# Fitting a nanobody to a DUF4304 protein

The site on this DUF4304 domain-containing protein from *Bacillus badius* mixes greasy strand residues with charged side chains and polar loops. A binder must cover the nonpolar surface without stranding polar groups away from water.

Target: MDKKNFKESIHQSLLMQGFKKQRKFFIKEGVDTLVVIDLQKSNFSNSYYINYGFIIMQLHDNNKNVNLGNTDIKLRMRAFIEDKSMPEFDLDNDKLTEEILKFSLEKEYKENIEPSLDTKGLRNLFIKYSGLENSVSPEVRGILNIG

Starting nanobody: DVQLVESGGGLVQAGGSLRLSCAASGFTFSTSNMYWGRQAPGKGREWVSGIFGESGRTAYASSVKGRFTISRDNAKNTLYLQMNNLKPEDTALYYCVKREITADSGGETLKIYNYWGQGTQVTVSS

The predicted pose of the binder on its target:
Amino acid sequence: MDKKNFKESIHQSLLMQGFKKQRKFFIKEGVDTLVVIDLQKSNFSNSYYINYGFIIMQLHDNNKNVNLGNTDIKLRMRAFIEDKSMPEFDLDNDKLTEEILKFSLEKEYKENIEPSLDTKGLRNLFIKYSGLENSVSPEVRGILNIG
Amino acid sequence: DVQLVESGGGLVQAGGSLRLSCAASGFTFSTSNMYWGRQAPGKGREWVSGIFGESGRTAYASSVKGRFTISRDNAKNTLYLQMNNLKPEDTALYYCVKREITADSGGETLKIYNYWGQGTQVTVSS
């Protein structure tokens, strides 16, 4: 898949989902969370990672600086190709089409992002993805009431 | 000077309805991100609903979706929360909030600041 078309397809899909662009980041505001998406080029192949993360607004009240590159919760989108999923988007894979890219973005949005625009839905990610709680701070675990 | 003054709280039976109002001044209301937050006795503050920018896109906490409606009247600089099918769990002090999110010149850091009103009490009896 051509690199320019890959980036343009992602840009258009995220804008349609209500994200706004802030430098290299795509940002969407929920009621008590902020979703941040960025593209990361692989150092090992002609591939990209689509990283997404959540900022819990309650942890960052009172005019504190928030780094968009260091969200409270970090996940990685998966490419859904045939009956498999991979944590990277390989541009040299002939089966990674624009249709498959759009499907993967829509699936990740509907299943993991849209429900997590409030903290109740965000808490459910920790049920869905066992071990995710080990990658977040004690403050995040406390405010979400998870172990 | 951001000024936010809530009204419309009171005592209501479970299943009833209330409409909260927030009179806003000191900023451009029509393009601001506005929220309702609440704090139940002995609990932390939680976000209830938001209305975003000039587009008027809305969002709701899952606990109130389908029962509460946020709206605003830009001609009157007033934010509303229509609360239907109220439950005892909705008992709280309700706050009007203006959220300001500003980027630094580098665009990789944000500042989040919330301007809170004084609040209006909603009490839902069983």

Numbering is sequential along each chain, not an antibody scheme. Every structure and outcome here was predicted by computer, and none was measured. Each candidate was compared with the parent sequence, the best design up to that point. Mutations always refer to the nanobody.

## Candidate 1: E108F and L110F

Computed binding went down. Both CDR3 positions kept their backbone hydrogen bonds, to target Leu68 and Val66 respectively. Phe108 added contact with target Lys24, and Phe110 with Leu34 and Ile55. The extra contacts did not explain the decline, though the rings may have fitted awkwardly.

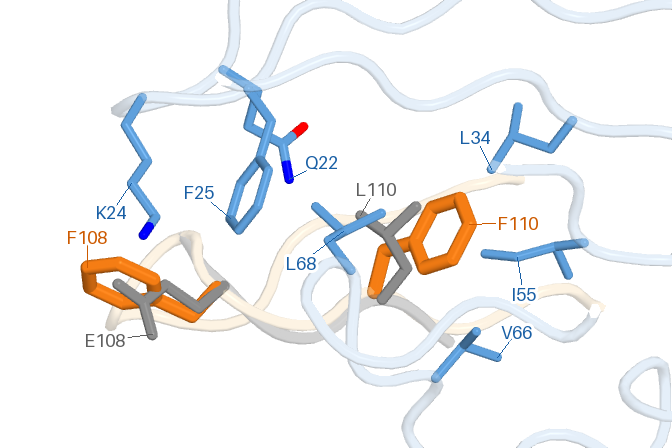
E108F and L110F near target Lys24, Phe25, Val66 and Leu68, with old side chains gray, new ones orange and target residues blue. Here and below, any dashes link polar atoms that lie close in one sampled model; the discussion ignores those that don't recur across predictions.

## Candidate 2: L110V and K111N

Computed binding fell sharply, and no reliable pose emerged. Leu110 had rested on target Leu68, and Lys111 on Asn65. Shortening both side chains may have left this stretch of CDR3 poorly supported.

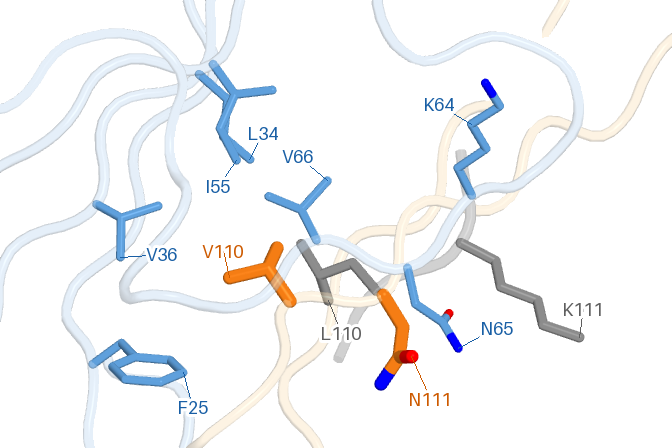
L110V and K111N near target Asn65 and Val66.

## Candidate 3: L110I and Y113K

This pair raised computed binding and entered the parent sequence. Ile110 kept leucine's contacts with target Val66 and Leu68, while Lys113 only grazed Asn63, where tyrosine had packed. Nanobody Thr109 gained contact with target Asn67. Isoleucine favors an extended backbone, which may have helped, but neither mutation was tested alone.

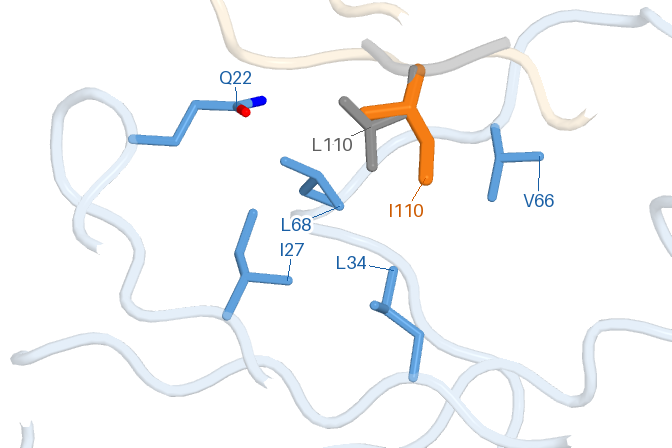
L110I beside target Val66 and Leu68.

## Candidate 4: N33L and I112V

Computed binding dropped steeply. In CDR1, Leu33 lay against target Glu29, Gly30 and Val31 but could not make asparagine's hydrogen bond to Glu29. Val112 still touched target Met57 but lost the backbone bond to Asn63. Nanobody Arg99 also lost its salt bridge to Glu29, possibly leaving that carboxylate short of partners.

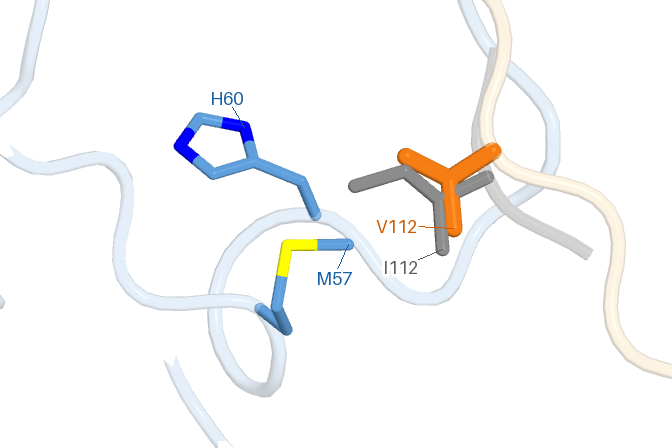
I112V near target Met57 and His60.

## Candidate 5: G50Q and K111R

Computed binding declined despite new hydrogen bonds. Gln50 in CDR2 bonded to the backbone of target Val31, which glycine had hardly reached, and Arg111 added a bond to Asn65. Nanobody Phe52 and Thr109 lost their packing on target Glu29 and Asn67, perhaps outweighing those gains.

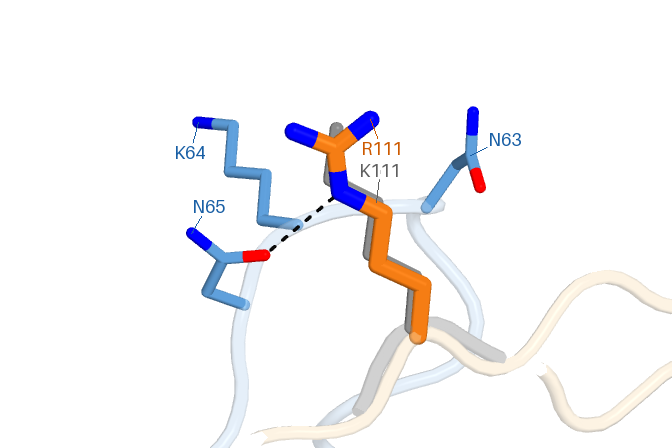
R111 from the K111R mutation beside target Asn63 and Asn65.

## Candidate 6: R57I and I112F

These mutations lowered computed binding. Ile57 removed a positive charge near target Lys28 but made no lasting contact. Phe112 spread across target Leu34, Ile55, Met57, His60 and Val66, yet lost the backbone bond to Asn63. The ring may have displaced the loop.

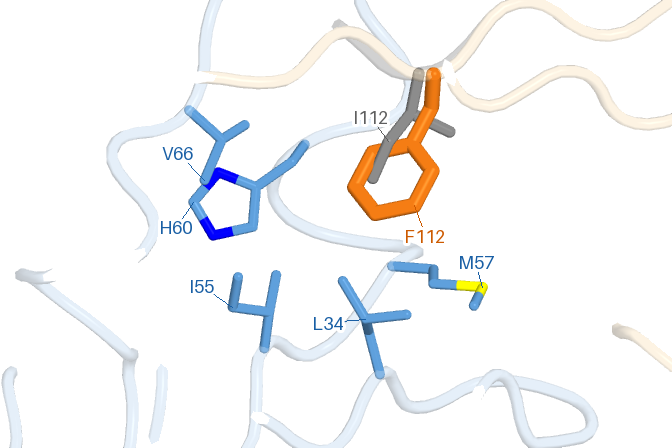
I112F among target Leu34, Ile55, Met57, His60 and Val66.

## Candidate 7: A59F and K111L

Computed binding went down markedly. Phe59 in CDR2 packed on target Val31, which alanine had only brushed, while nanobody Trp47 lost that contact. Leu111 kept target Asn65 but lost Asn63. The ring may have competed with Trp47, and leucine may have suited the polar loop poorly.

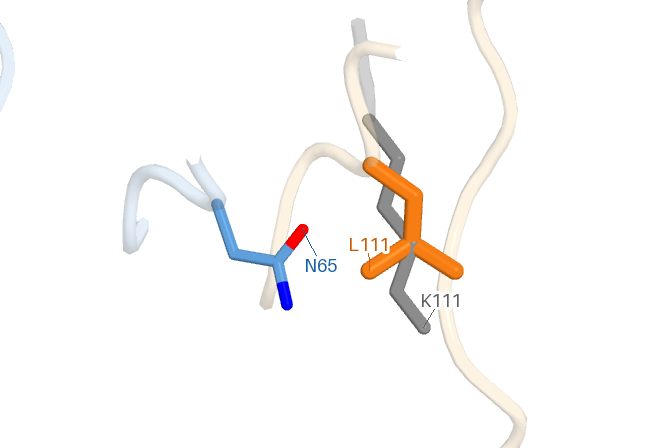
K111L near target Asn65, with the old binder overlaid on the new pose.

## Candidate 8: G50T and G107S

Computed binding decreased. Thr50 scarcely reached target Val31, like glycine before it, and Ser107 in CDR3 kept the backbone bond to Gln22. Elsewhere, nanobody Trp47 and Phe52 lost contact with target Asp32 and Glu29, suggesting an indirect disturbance.

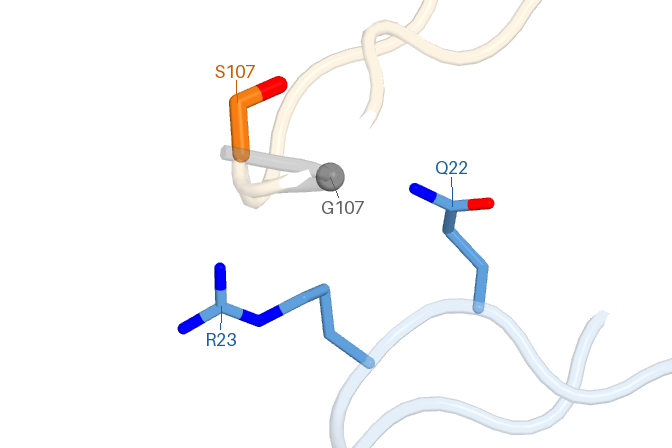
G107S beside target Gln22 and Arg23.

## Candidate 9: R57L and G107W

The result was lower computed binding. Leu57 relieved the like-charge pairing with target Lys28 but found no steady partner. Trp107 only skimmed Gln22 and Arg23, losing glycine's backbone bond to Gln22. A new salt bridge from nanobody Glu108 to target Lys24 evidently did not compensate.

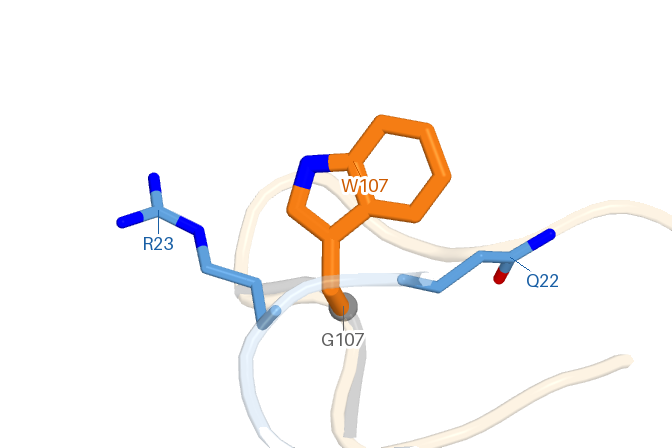
G107W near target Gln22 and Arg23.

## Candidate 10: F52L and N114D

Computed binding held about level, and the parent sequence stayed. Leu52 touched target Gly30 and Val31 instead of Glu29 and Gly30. Asp114 in CDR3 replaced a hydrogen bond to target Asp61 with a like-charge pairing. New contacts from nanobody Arg57 to target Val31, Glu114 and Leu117 may have offset this.

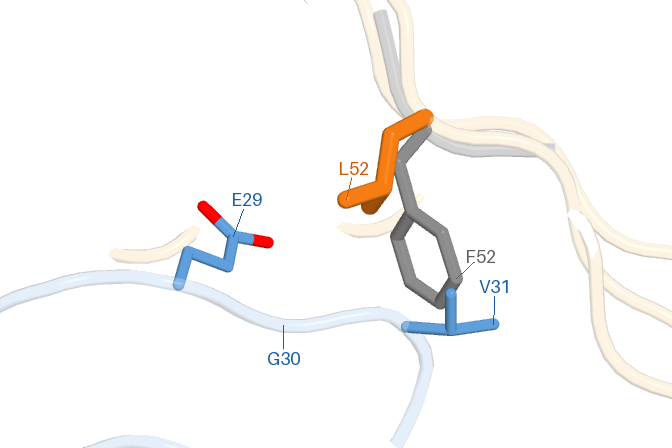
F52L near target Glu29, Gly30 and Val31, with the old binder overlaid on the new pose.

## Candidate 11: R99M and D104I

Computed binding went up, and both CDR3 mutations were carried forward. Arg99 had formed a salt bridge with target Glu29, bonded to the Val31 backbone and packed on Met57. Met99 gave up the polar bonds and packed on Leu34 and Met57, which nanobody Tyr35 now also touched. Ile104 just brushed target Asn65, where aspartate had made no stable contact. Covering the greasy patch with an uncharged chain was a plausible, unisolated cause.

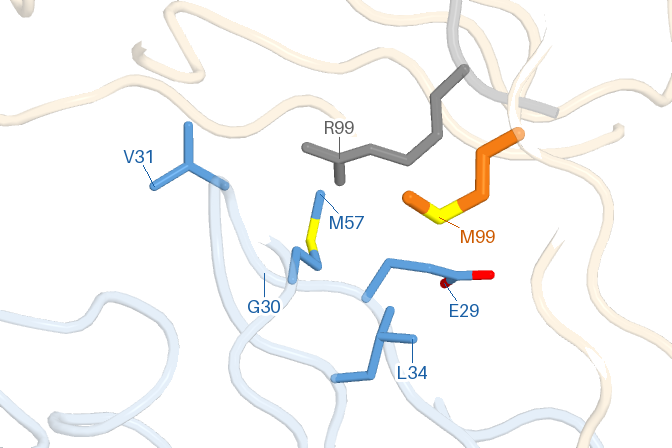
R99M among target Glu29, Val31, Leu34 and Met57.

## Candidate 12: I101V and I112E

Computed binding plunged, with no dependable pose. In CDR3, Ile101 had covered target Ile27 and Leu34, and Ile112 now lay on Leu34 and Ile55. Trimming one and charging the other probably undermined this hydrophobic cluster, since burying a carboxylate is costly.

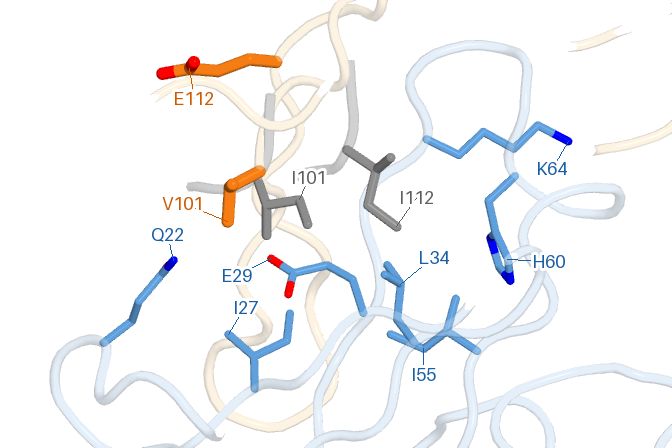
I101V and I112E overlaid on the parent's pose, near target Ile27, Leu34 and Ile55.

## Candidate 13: F29I and E108Y

Computed binding rose, making this the parent sequence. Nanobody position 29, in CDR1, had no steady target contact before or after. Tyr108 retained the backbone bond to target Leu68 and added packing on Lys24, as aromatic rings often do along lysine. Phe108 had touched Lys24 too, so its accompanying L110F may have caused that earlier decline.

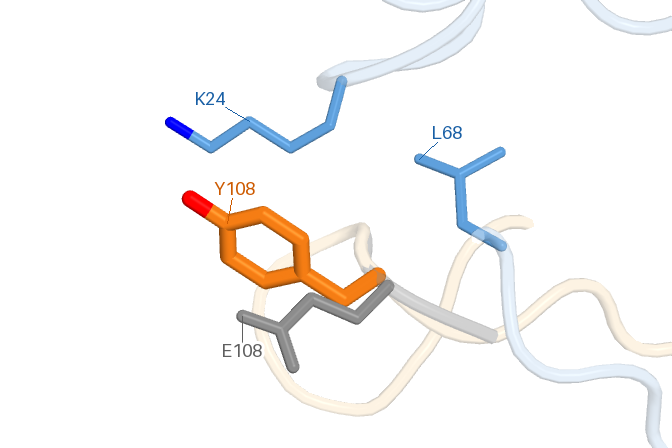
E108Y beside target Lys24 and Leu68.

## Candidate 14: I110L and I112H

Computed binding fell a long way, and the pose became uncertain. Ile110 had nestled among target Phe25, Val36, Val66 and Leu68, and Ile112 against Leu34 and Ile55. Leucine had been tolerated at 110 in the starting design, making the polar histidine the likelier cause.

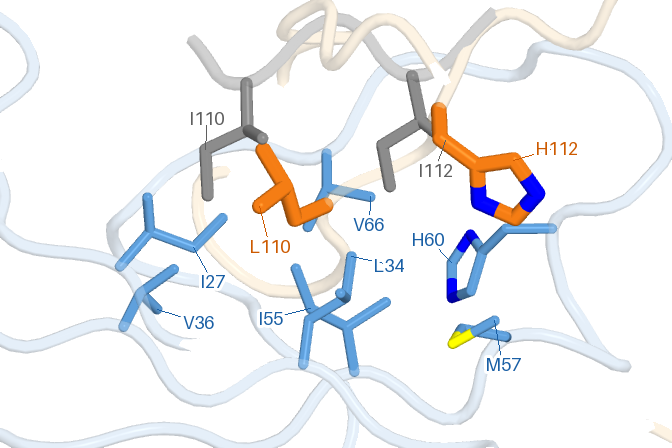
I110L and I112H overlaid on the parent's pose, near target Leu34, Val36, Ile55 and Val66.

## Candidate 15: T102I and N114Q

A large fall in computed binding followed. Ile102 in CDR3 lost threonine's faint contact with target Gln22 and Phe25, and Gln114 moved its backbone bond from target Asn63 to Asn62. Nanobody Tyr35 and Trp47 both left target Met57, suggesting that the damage spread beyond the loop.

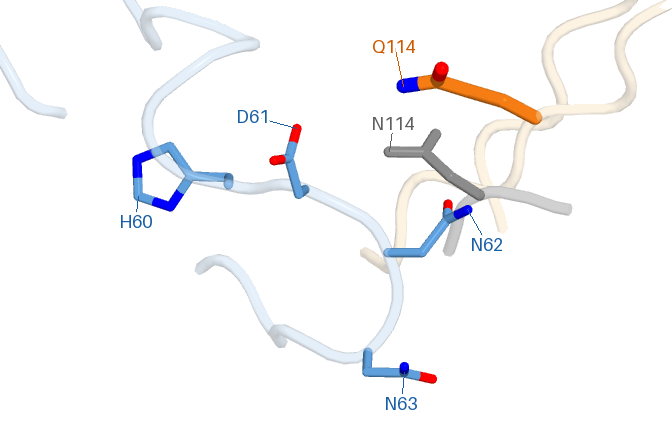
N114Q near target Asn62 and Asn63.

## Candidate 16: M99R and G106R

Computed binding went down sharply. Arg99 restored the salt bridge to target Glu29 but lost Leu34. Arg106 in CDR3 made a backbone bond to target Arg23, which glycine had only grazed. The pose shifted, and nanobody Tyr35 and Trp47 came off target Met57. This again suggested that packing here outweighed the salt bridge, though G106R could have contributed.

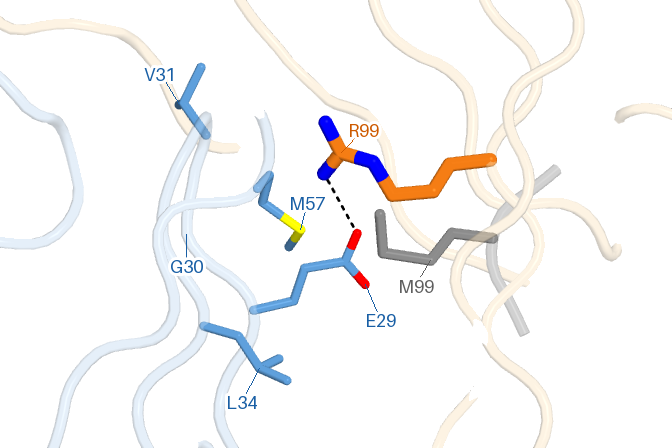
M99R among target Glu29, Leu34 and Met57.

## Candidate 17: F52L and T102L

Computed binding sank substantially. Leu52 traded target Glu29 for Gly30, Val31 and Leu117, and Leu102 lost threonine's light contacts. The nanobody shifted, pulling its Tyr35 off target Met57. F52L had appeared in a neutral pair earlier, casting suspicion on T102L, although the parent sequence had since changed.

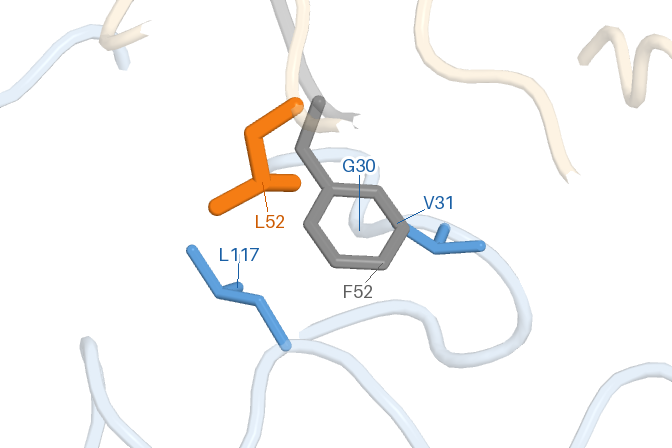
F52L near target Gly30, Val31 and Leu117, with the old binder overlaid on the new pose.

## Candidate 18: F52D and T109W

Computed binding dropped heavily, leaving no trustworthy pose. Phe52 had packed on target Glu29, which would be expected to repel aspartate. Thr109 had touched target Asn65 and hydrogen-bonded to Asn67, a role that bulky tryptophan might not fill.

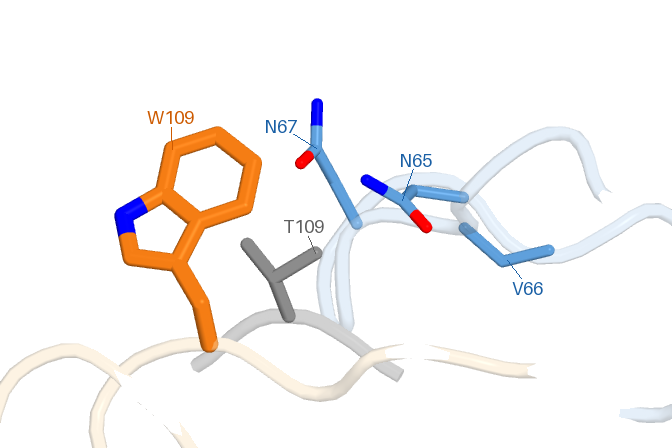
T109W overlaid on the parent's pose, near target Asn65, Val66 and Asn67.

## What this target wants from a binder

Candidate 13 was the best design, carrying F29I, R99M, D104I, E108Y, L110I and Y113K. Its computed binding was far above the starting nanobody's, and its interface was confidently predicted.

Final nanobody: DVQLVESGGGLVQAGGSLRLSCAASGFTISTSNMYWGRQAPGKGREWVSGIFGESGRTAYASSVKGRFTISRDNAKNTLYLQMNNLKPEDTALYYCVKMEITAISGGYTIKIKNYWGQGTQVTVSS

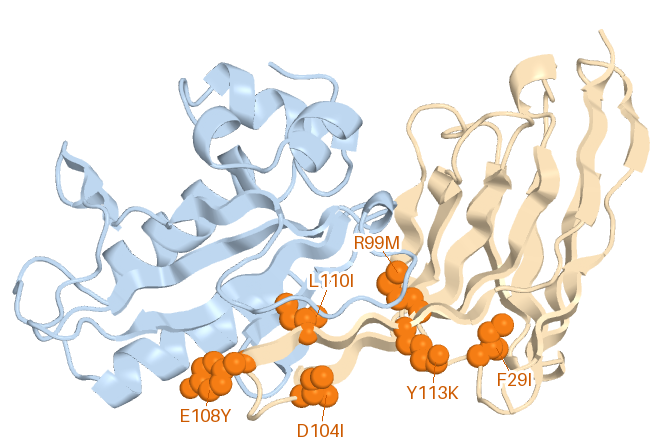
The whole final complex, with the target pale blue, the nanobody pale orange and mutated side chains as orange spheres.

The predictions favored a CDR3 that laid aliphatic side chains on the target's hydrophobic patch: Met99 on Leu34 and Met57, Ile101 on Ile27 and Leu34, Ile110 on Phe25, Val36, Val66 and Leu68, and Ile112 on Leu34 and Ile55. Backbone hydrogen bonds from nanobody positions 101, 108, 110 and 114 secured the loop. Around it, Tyr108 lay on target Lys24, Thr109 bonded to Asn67, Tyr35 and Trp47 covered Met57, and Asn33, Phe52 and Arg57 engaged Glu29.

Because mutations came in pairs, individual preferences remained inferences. The predictions argued against polar, smaller or aromatic replacements at nanobody position 112, larger greasy residues at 102, side chains at glycines 50 and 107, and an acid facing target Glu29. They favored a well-fitted nonpolar core over simply adding bulk or hydrogen bonds.